Q: The target is fungal H/ACA ribonucleoprotein complex subunit 2: MGKEESKEYDKETLSMLSPISSPLAPPKLKKKLLKLIKKAAKEKMIRRGVKEVVKAIRKEQKGVVVIGGDISPLDVIAHLPVLCEDANIPYVYVPSRVELGEAALSKRPTSVILVVEKKGSEYSESLEECSGLMKKL

The starting design is a 64-residue minibinder: GKSLSSLSAEEIIRRFQEFEKERGFPAKYREMRKEAKSREEFPRLYMRYIRALWREFKEEVARQ

A model of the two together, with the target as the first chain:
């Protein structure tokens, strides 16, 4: 169990993923993303939910997008990857909306989060690192 | 022509979903599920489809 969590997700986690949840962040990158989200949330520099994320993209806000992989592929969120590609915003899936919600300091599961880029923020180095790793996927 | 920048976020989401339905979604989704030879291939087929559809949608909006 511990070895599988450090290198790969277990089979139960993978079985709950939407078939369109690609690219999927490996466990190490997922942990970095969740820490990044928490730091950005404390600075009030995240957008959560499909509507707010699309609004932010349209206003040319930049950063990275993290999507919950346990969401139905027929949901409106399935469009989000093409919008991100069109805006040149890196995106990635993580397995669970529950984990996203917790990282965003929310009591509710969260389907998608945009971490907004901010010069001089405490999270700017973490954002650059995560963005670079996401682009390699 | 009209661009996406003139539509609200809600309107883009709603109109694109309608556009998908007019083009045979979710039947197209199910066809791609049957055609995919691996779990890695399916997301690639899906993204190729949705990218093309998004381009067509943008063109449709621009003509209005």
């Amino acid at each position: 169990m511990g070895k599988e969590e450090s290198k790969e997700y277990d089979k139960e986690t993978l079985s709950m993923l939407s078939p369109i949840s690609s690219p999927l962040a490996p466990p190490k990158l997922k942990k970095k993303l969740l820490k990044l989200i928490k730091k950005a949330a404390k600075e009030k520099m995240i957008r959560r939910g499909v509507k707010e994320v699309v609004k932010a993209i349209r206003k040319e806000q930049k950063g990275v997008v993290v999507i919950g992989g346990d969401i139905s592929p027929l949901d409106v969120i399935a469009h989000l990857p093409v919008l991100c590609e069109d805006a040149n915003i890196p995106y990635v899936y993580v397995p669970s909306r529950v984990e996203l919600g917790e990282a965003a300091l929310s009591k509710r599961p969260t389907s998608v989060i945009l971490v907004v880029e901010k010069k001089g923020s405490e999270y700017s180095e973490s954002l650059e690192e995560c963005s670079g790793l996401m682009k390699k996927l | 022509g009209k661009s996406l920048s003139s539509l609200s976020a809600e309107e883009i989401i709603r109109r694109f979903q309608e556009f998908e339905k007019e083009r045979g979604f979710p039947a197209k989704y199910r066809e791609m599920r049957k055609e995919a030879k691996s779990r890695e291939e399916f997301p690639r087929l899906y993204m190729r489809y949705i990218r093309a559809l998004w381009r067509e949608f943008k063109e449709e909006v621009a003509r209005q």

Where do they meet?

A: All structures and outcomes here are computed, not measured. Binder helix 1 and the preceding loop meet target Lys51, Val54, Arg58 and His79. Helix 2 lies by target Leu74, and helix 3 runs from the target's Pro19 to Ser22 loop to its acidic Glu85 and Asp86.

Q: The first step is L7K/A9I/Y29V/I50R. Binder Leu7's backbone hydrogen-bonds to target Arg58, Ala9 touches Val54 and Lys55, Tyr29 meets Pro73, and Ile50 grazes Val82. Is the variant predicted to bind better or worse?

A: Far worse, by prediction, with no reliable placement. Arginine may suit the nonpolar target Val82 poorly.

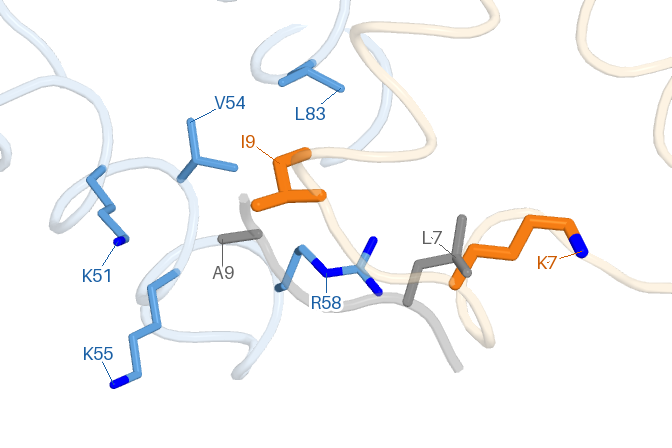
A9I/L7K near target Val54, Lys55 and Arg58, with old side chains gray, new ones orange and target residues blue. Only one of the repeated predictions is pictured each time, with dashes for its possible hydrogen bonds; the text goes by what most predictions agree on, which may be fewer bonds.

Q: Is E10Y/Q17Y/P43H/Y46I an improvement? Binder Glu10 salt-bridges target Lys51, Gln17 touches Val76 and His79, Pro43 meets Ser22, and Tyr46 meets Ile20.

A: No, a large predicted setback. Binder His43 hydrogen-bonds to target Ser22's backbone, but Tyr10 only grazes Lys51, and binder Glu20 loses His79. The lost polar pairings may outweigh the gains.

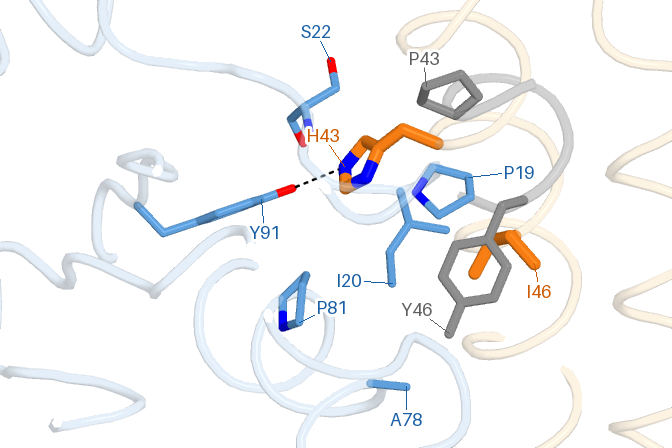
P43H/Y46I near target Ile20 and Ser22.

Q: Which way does predicted binding move with S5P/E20N/R51E/K58Q? Binder Ser5's backbone bonds to target Arg58 and Glu20 to His79, while binder Arg51 and Lys58 pair with Glu85 and Asp86.

A: Sharply downward in the prediction, leaving no dependable pose. Removing both positive partners and adding an acid probably suits the target's acidic patch poorly.

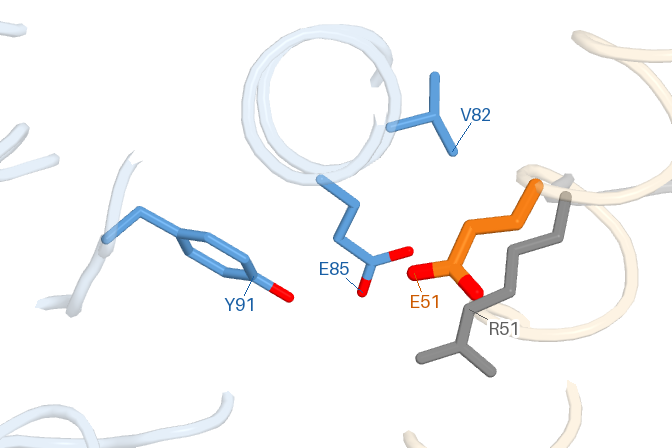
R51E, overlaid on the earlier pose, near target Glu85.

Q: Does I12D/F16S/Q17Y/P43Y weaken the modelled interaction? Binder Ile12 rests on target Arg58, Phe16 on His79, Gln17 on Val76 and His79, and Pro43 on Ser22.

A: Yes, it is predicted to weaken greatly. Binder Asp12 salt-bridges target Arg58 and both tyrosines bond to target backbone, but Ser16 scarcely reaches His79. Lost nonpolar packing may cost more than these bonds return.

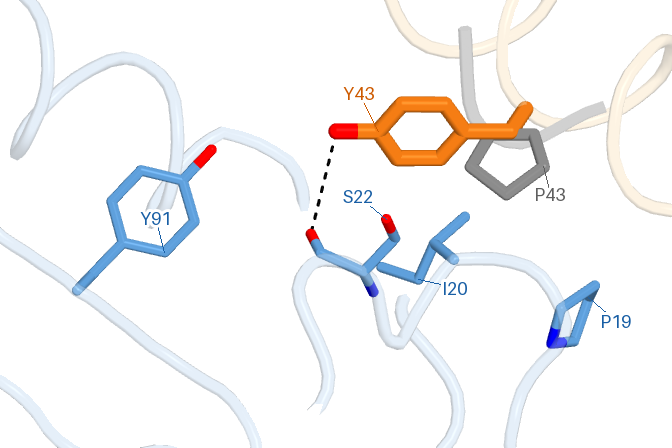
P43Y near target Ile20 and Ser22.

Q: Is S5K/P26H/Y46F/I50L expected to bind better or worse? Binder Ser5's backbone bonds to target Arg58, Pro26 touches Leu74, Tyr46 meets Ile20, and Ile50 grazes Val82.

A: Better, by prediction, making this the best design so far. Binder Phe46 spans target Ile20 and Leu74, and Leu50 sits against Ala78 and Val82. Lys5 keeps the backbone bond and His26 meets target Asp75, while binder Glu20 leaves His79 and lies near the like-charged Asp75. Fuller hydrophobic packing plausibly helps, though no edit is isolated.

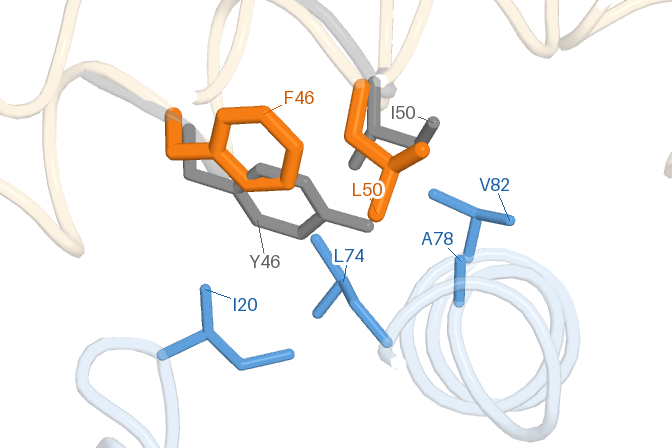
Y46F/I50L near target Ile20, Leu74, Ala78 and Val82.

Q: With those edits kept, is E10P/F16V/F25L/L50G an improvement? Binder Glu10 pairs with target Lys51, Phe16 touches His79, Phe25 covers Leu74, Asp75 and Ala78, and Leu50 meets Ala78 and Val82.

A: No, it is predicted to be far poorer, and its placement is uncertain. Proline and glycine may destabilize the helices, while smaller side chains offer less packing.

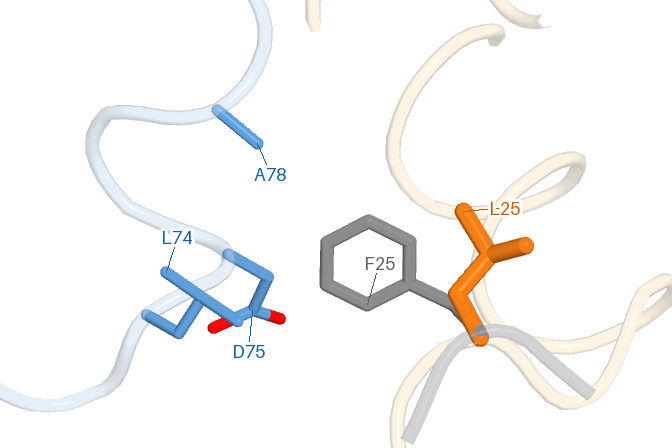
F25L, overlaid on the earlier pose, near target Leu74, Asp75 and Ala78.

Q: Where does K5F/L7D/I13R/Y29W take predicted binding? The backbones of binder Lys5 and Leu7 bond to target Arg58, Ile13 touches Val54 and His79, and Tyr29 meets Leu74.

A: Steeply downward, as modelled, with no trustworthy pose. Binder Arg13 may force a charge into a largely nonpolar contact.

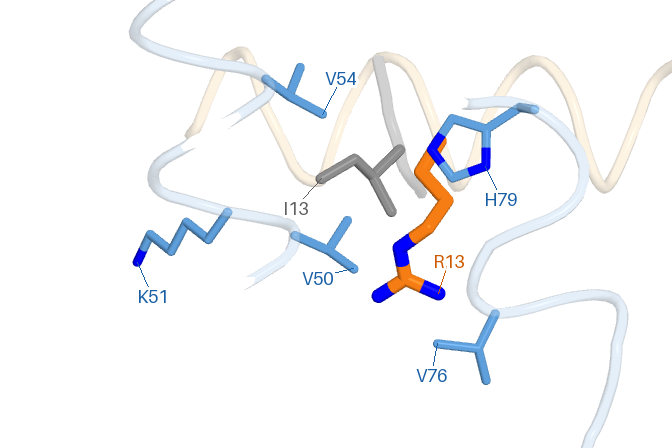
I13R near target Val54, Val76 and His79.

Q: Does A9M/Y29W/M47K/K58Y weaken the computed interaction? Binder Ala9 touches target Val54 and Lys55, Tyr29 meets Leu74, Met47 meets Pro81, and Lys58 pairs with Asp86.

A: Yes, severely in the prediction, and no clear arrangement emerges. Giving up a salt bridge and placing charge against target Pro81 could both contribute.

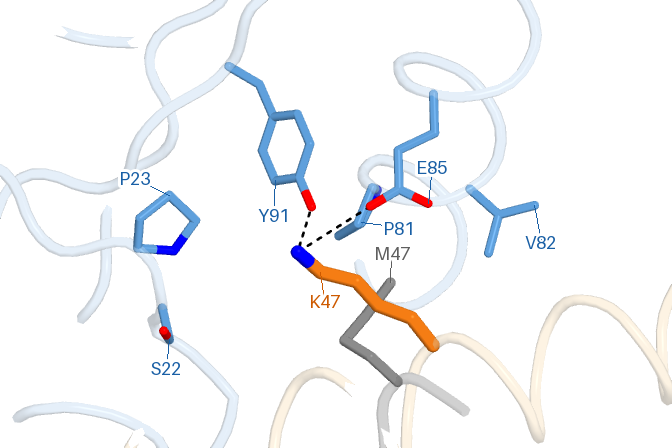
M47K near target Pro81, Val82 and Glu85.

Q: Is I13K/F25M/R33D/F42N predicted to bind better or worse? Binder Ile13 touches target Val54 and His79, Phe25 covers Leu74, Asp75 and Ala78, Arg33 meets Pro19, and Phe42 meets Pro19 and Ile20.

A: Worse, by prediction. Binder Lys13 keeps only target His79, Asp33 grazes Pro19, and Met25 and Asn42 make no lasting contact. Reduced hydrophobic coverage is a likely cause.

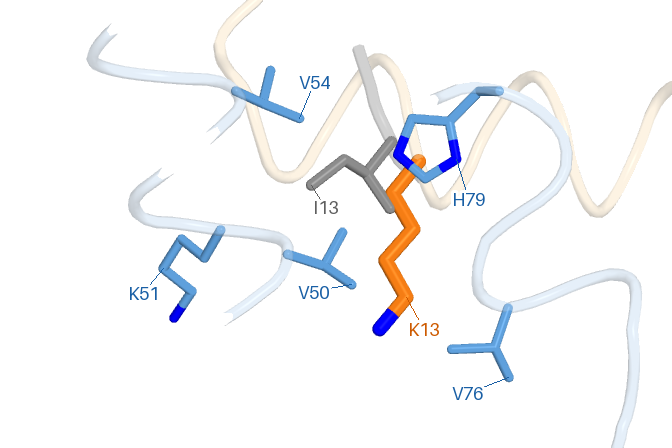
I13K near target Val54 and His79.

Q: Is L4S/A9M/E20L/Y29K an improvement? Binder Leu4's backbone bonds to target Arg58, Ala9 touches Val54 and Lys55, Glu20 lies near Asp75, and Tyr29 meets Leu74.

A: No, a predicted step backward. Binder Met9 touches target Val54 and Arg58, Leu20 grazes Ala78, and Lys29 meets Pro19. Binder positions 4 and 5 lose their bonds to target Arg58, which may loosen the loop.

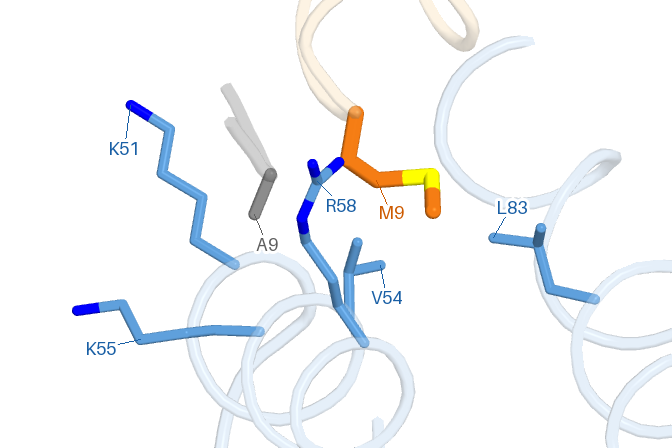
A9M near target Val54, Lys55 and Arg58.

Q: Which direction does predicted binding move with A9V/E10D/P43F/M47F? Binder Ala9 touches target Val54 and Lys55, Glu10 pairs with Lys51, Pro43 meets Ser22, and Met47 meets Pro81.

A: Far downward, as computed, without a reliable pose. Three enlarged side chains may crowd the interface.

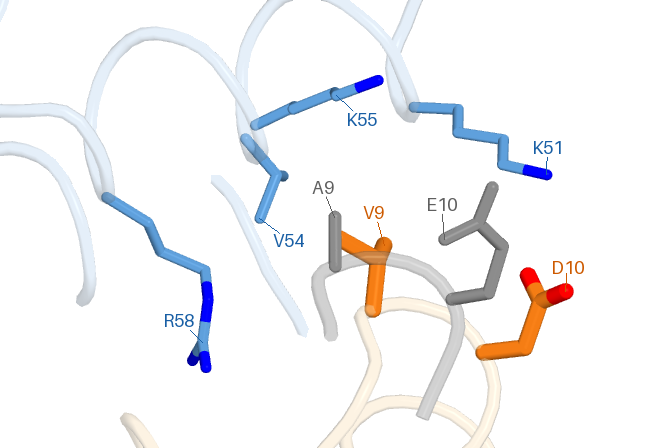
A9V/E10D near target Lys51, Val54 and Lys55.

Q: Does E10D/E20L/K21R/F25M weaken the modelled interaction? Binder Glu10 pairs with target Lys51, Glu20 lies near Asp75, Lys21 has no regular partner, and Phe25 covers Leu74, Asp75 and Ala78.

A: No, it is predicted to tighten, and these edits carry forward. Binder Asp10 keeps the salt bridge, Leu20 grazes target Ala78, Met25 touches Leu74 and Asp75, and Arg21 stays unengaged. Relieving repulsion from Asp75 may help, although E20L, like E10D and F25M, also appears in a losing combination.

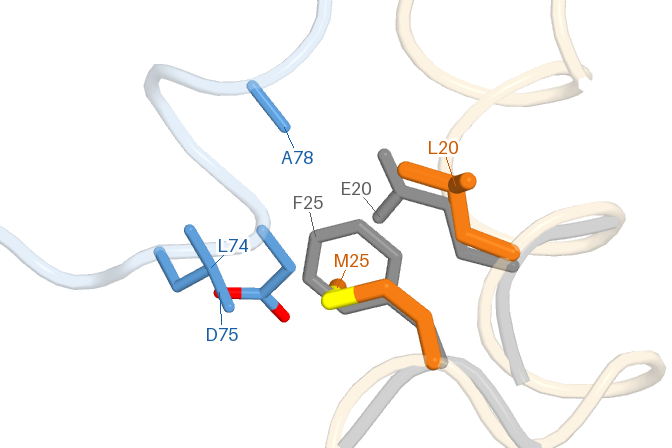
F25M/E20L near target Leu74, Asp75 and Ala78.

Q: Is S8V/A9D/P43A/R51Y expected to bind better or worse than the best design so far? Binder Ser8 grazes target Arg58, Ala9 touches Val54 and Lys55, Pro43 meets Ser22, and Arg51 pairs with Glu85.

A: Much worse, by prediction. Binder Asp9 salt-bridges target Arg58, which loses its bond to Lys5's backbone. Binder Ala43 meets target Ile20, and Tyr51 hydrogen-bonds to Asp86. The new pairings seem poor replacements for the old.

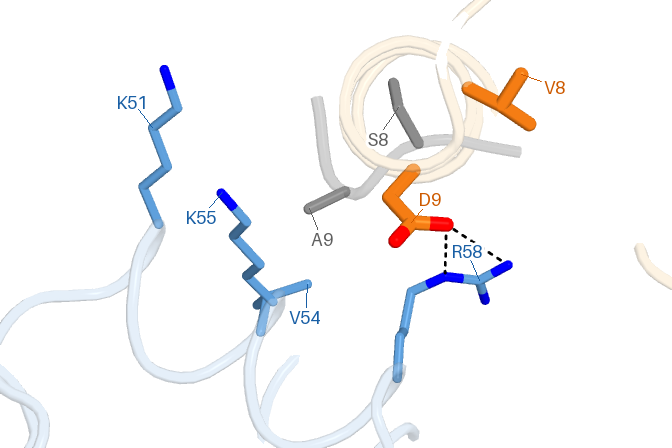
A9D/S8V near target Val54, Lys55 and Arg58.

Q: Is S8M/F16M/P43L/F46L an improvement? Binder Ser8 grazes target Arg58, Phe16 touches His79, Pro43 meets Ser22, and Phe46 spans Ile20 and Leu74.

A: No, a major predicted decline. Binder Met16 retains target His79 and Leu43 adds Ile20, but Leu46 misses Leu74 and Ile13 loses His79. The aromatic rings may fill this surface better.

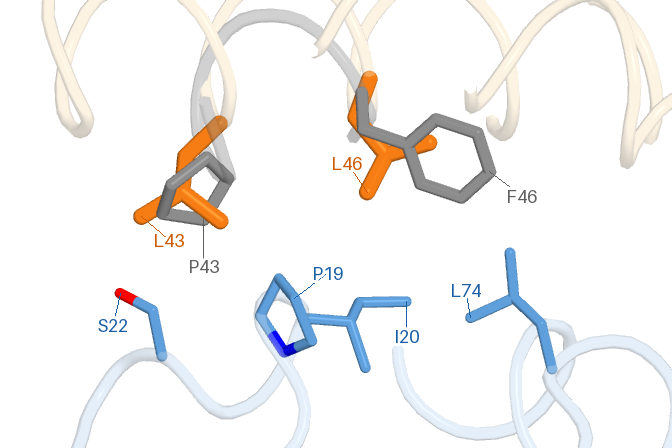
P43L/F46L near target Ile20, Ser22 and Leu74.

Q: Which way does L7K/M25N/F42N/L50E move computed binding? Binder Leu7's backbone bonds to target Arg58, Met25 touches Leu74 and Asp75, Phe42 covers Pro19 and Ile20, and Leu50 meets Ala78.

A: Strongly downward in the prediction, with the pose unresolved. Four hydrophobic residues become polar or charged, probably undermining packing.

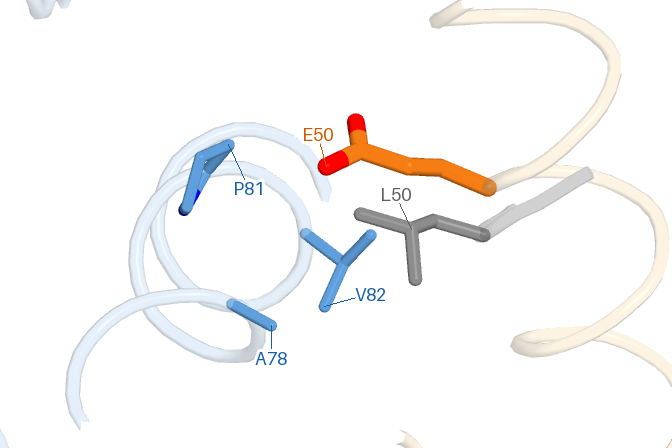
L50E, overlaid on the earlier pose, near target Ala78, Pro81 and Val82.

Q: Does F19L/M32L/E35F/P43V weaken the modelled interaction? Binder Pro43 touches target Ser22, while the other three have no consistent target contact.

A: No, predicted binding tightens, and the edits stay. Binder Val43 still touches target Ser22, and the other three remain unengaged. Binder His26 gains a hydrogen bond to target Asp75, and Arg39 bonds to the backbone of target Pro19 and Ser21. The benefit may be indirect, through helix positioning, but the contacts don't identify the responsible edit.

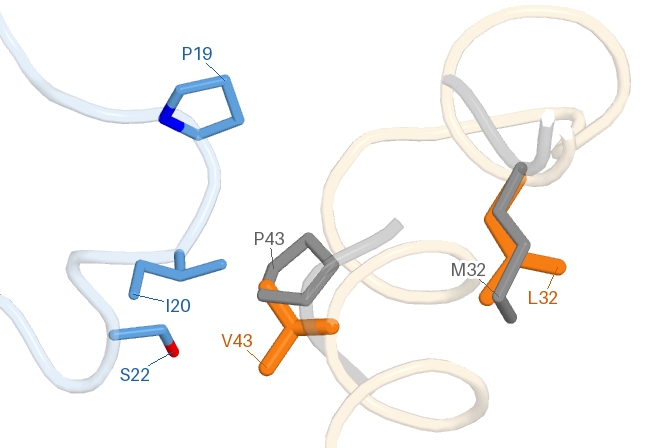
P43V/M32L near target Pro19, Ile20 and Ser22.

Q: Which design is best overall?

A: The one combining S5K/P26H/Y46F/I50L, E10D/E20L/K21R/F25M and F19L/M32L/E35F/P43V. Its interface is confidently modelled, and it is predicted to bind far better than the start.

Its sequence is: GKSLKSLSADEIIRRFQELLRERGMHAKYRELRKFAKSREEFVRLFMRYLRALWREFKEEVARQ

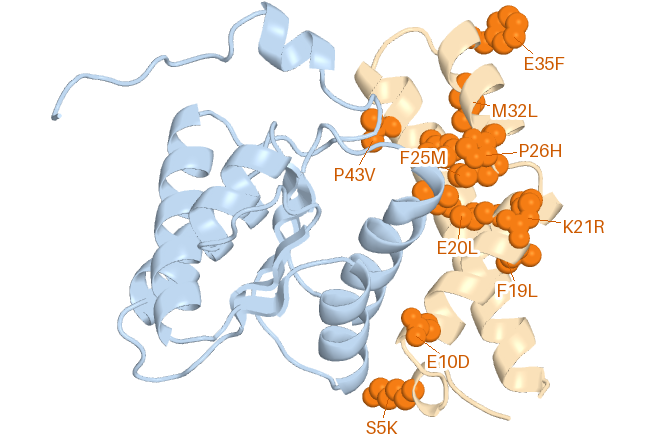
The final complex, with the target pale blue, the binder pale orange and side chains that differ from the start as orange spheres.

Q: What does this target want from a binder?

A: The predictions favor a hydrophobic center: binder Ile13 and Phe16 against target His79, Phe42 and Phe46 over Ile20, Met25 and Tyr29 by Leu74, and Met47, Leu50 and Trp54 along the target's Ala78 to Leu83 stretch.

Around it, they favor complementary charges: an acid at binder position 10 for target Lys51, and bases at binder positions 5, 51 and 58 for target Glu60, Glu85 and Asp86. They also favor a small binder Ala9, a loop whose backbone reaches target Arg58, and hydrogen bonds to target Asp75.

They disfavor combinations that put charge into the center, shrink the aromatics at binder positions 16, 42 and 46, or remove the bases facing the acidic patch. Because edits always come in groups, each single-position preference remains an inference.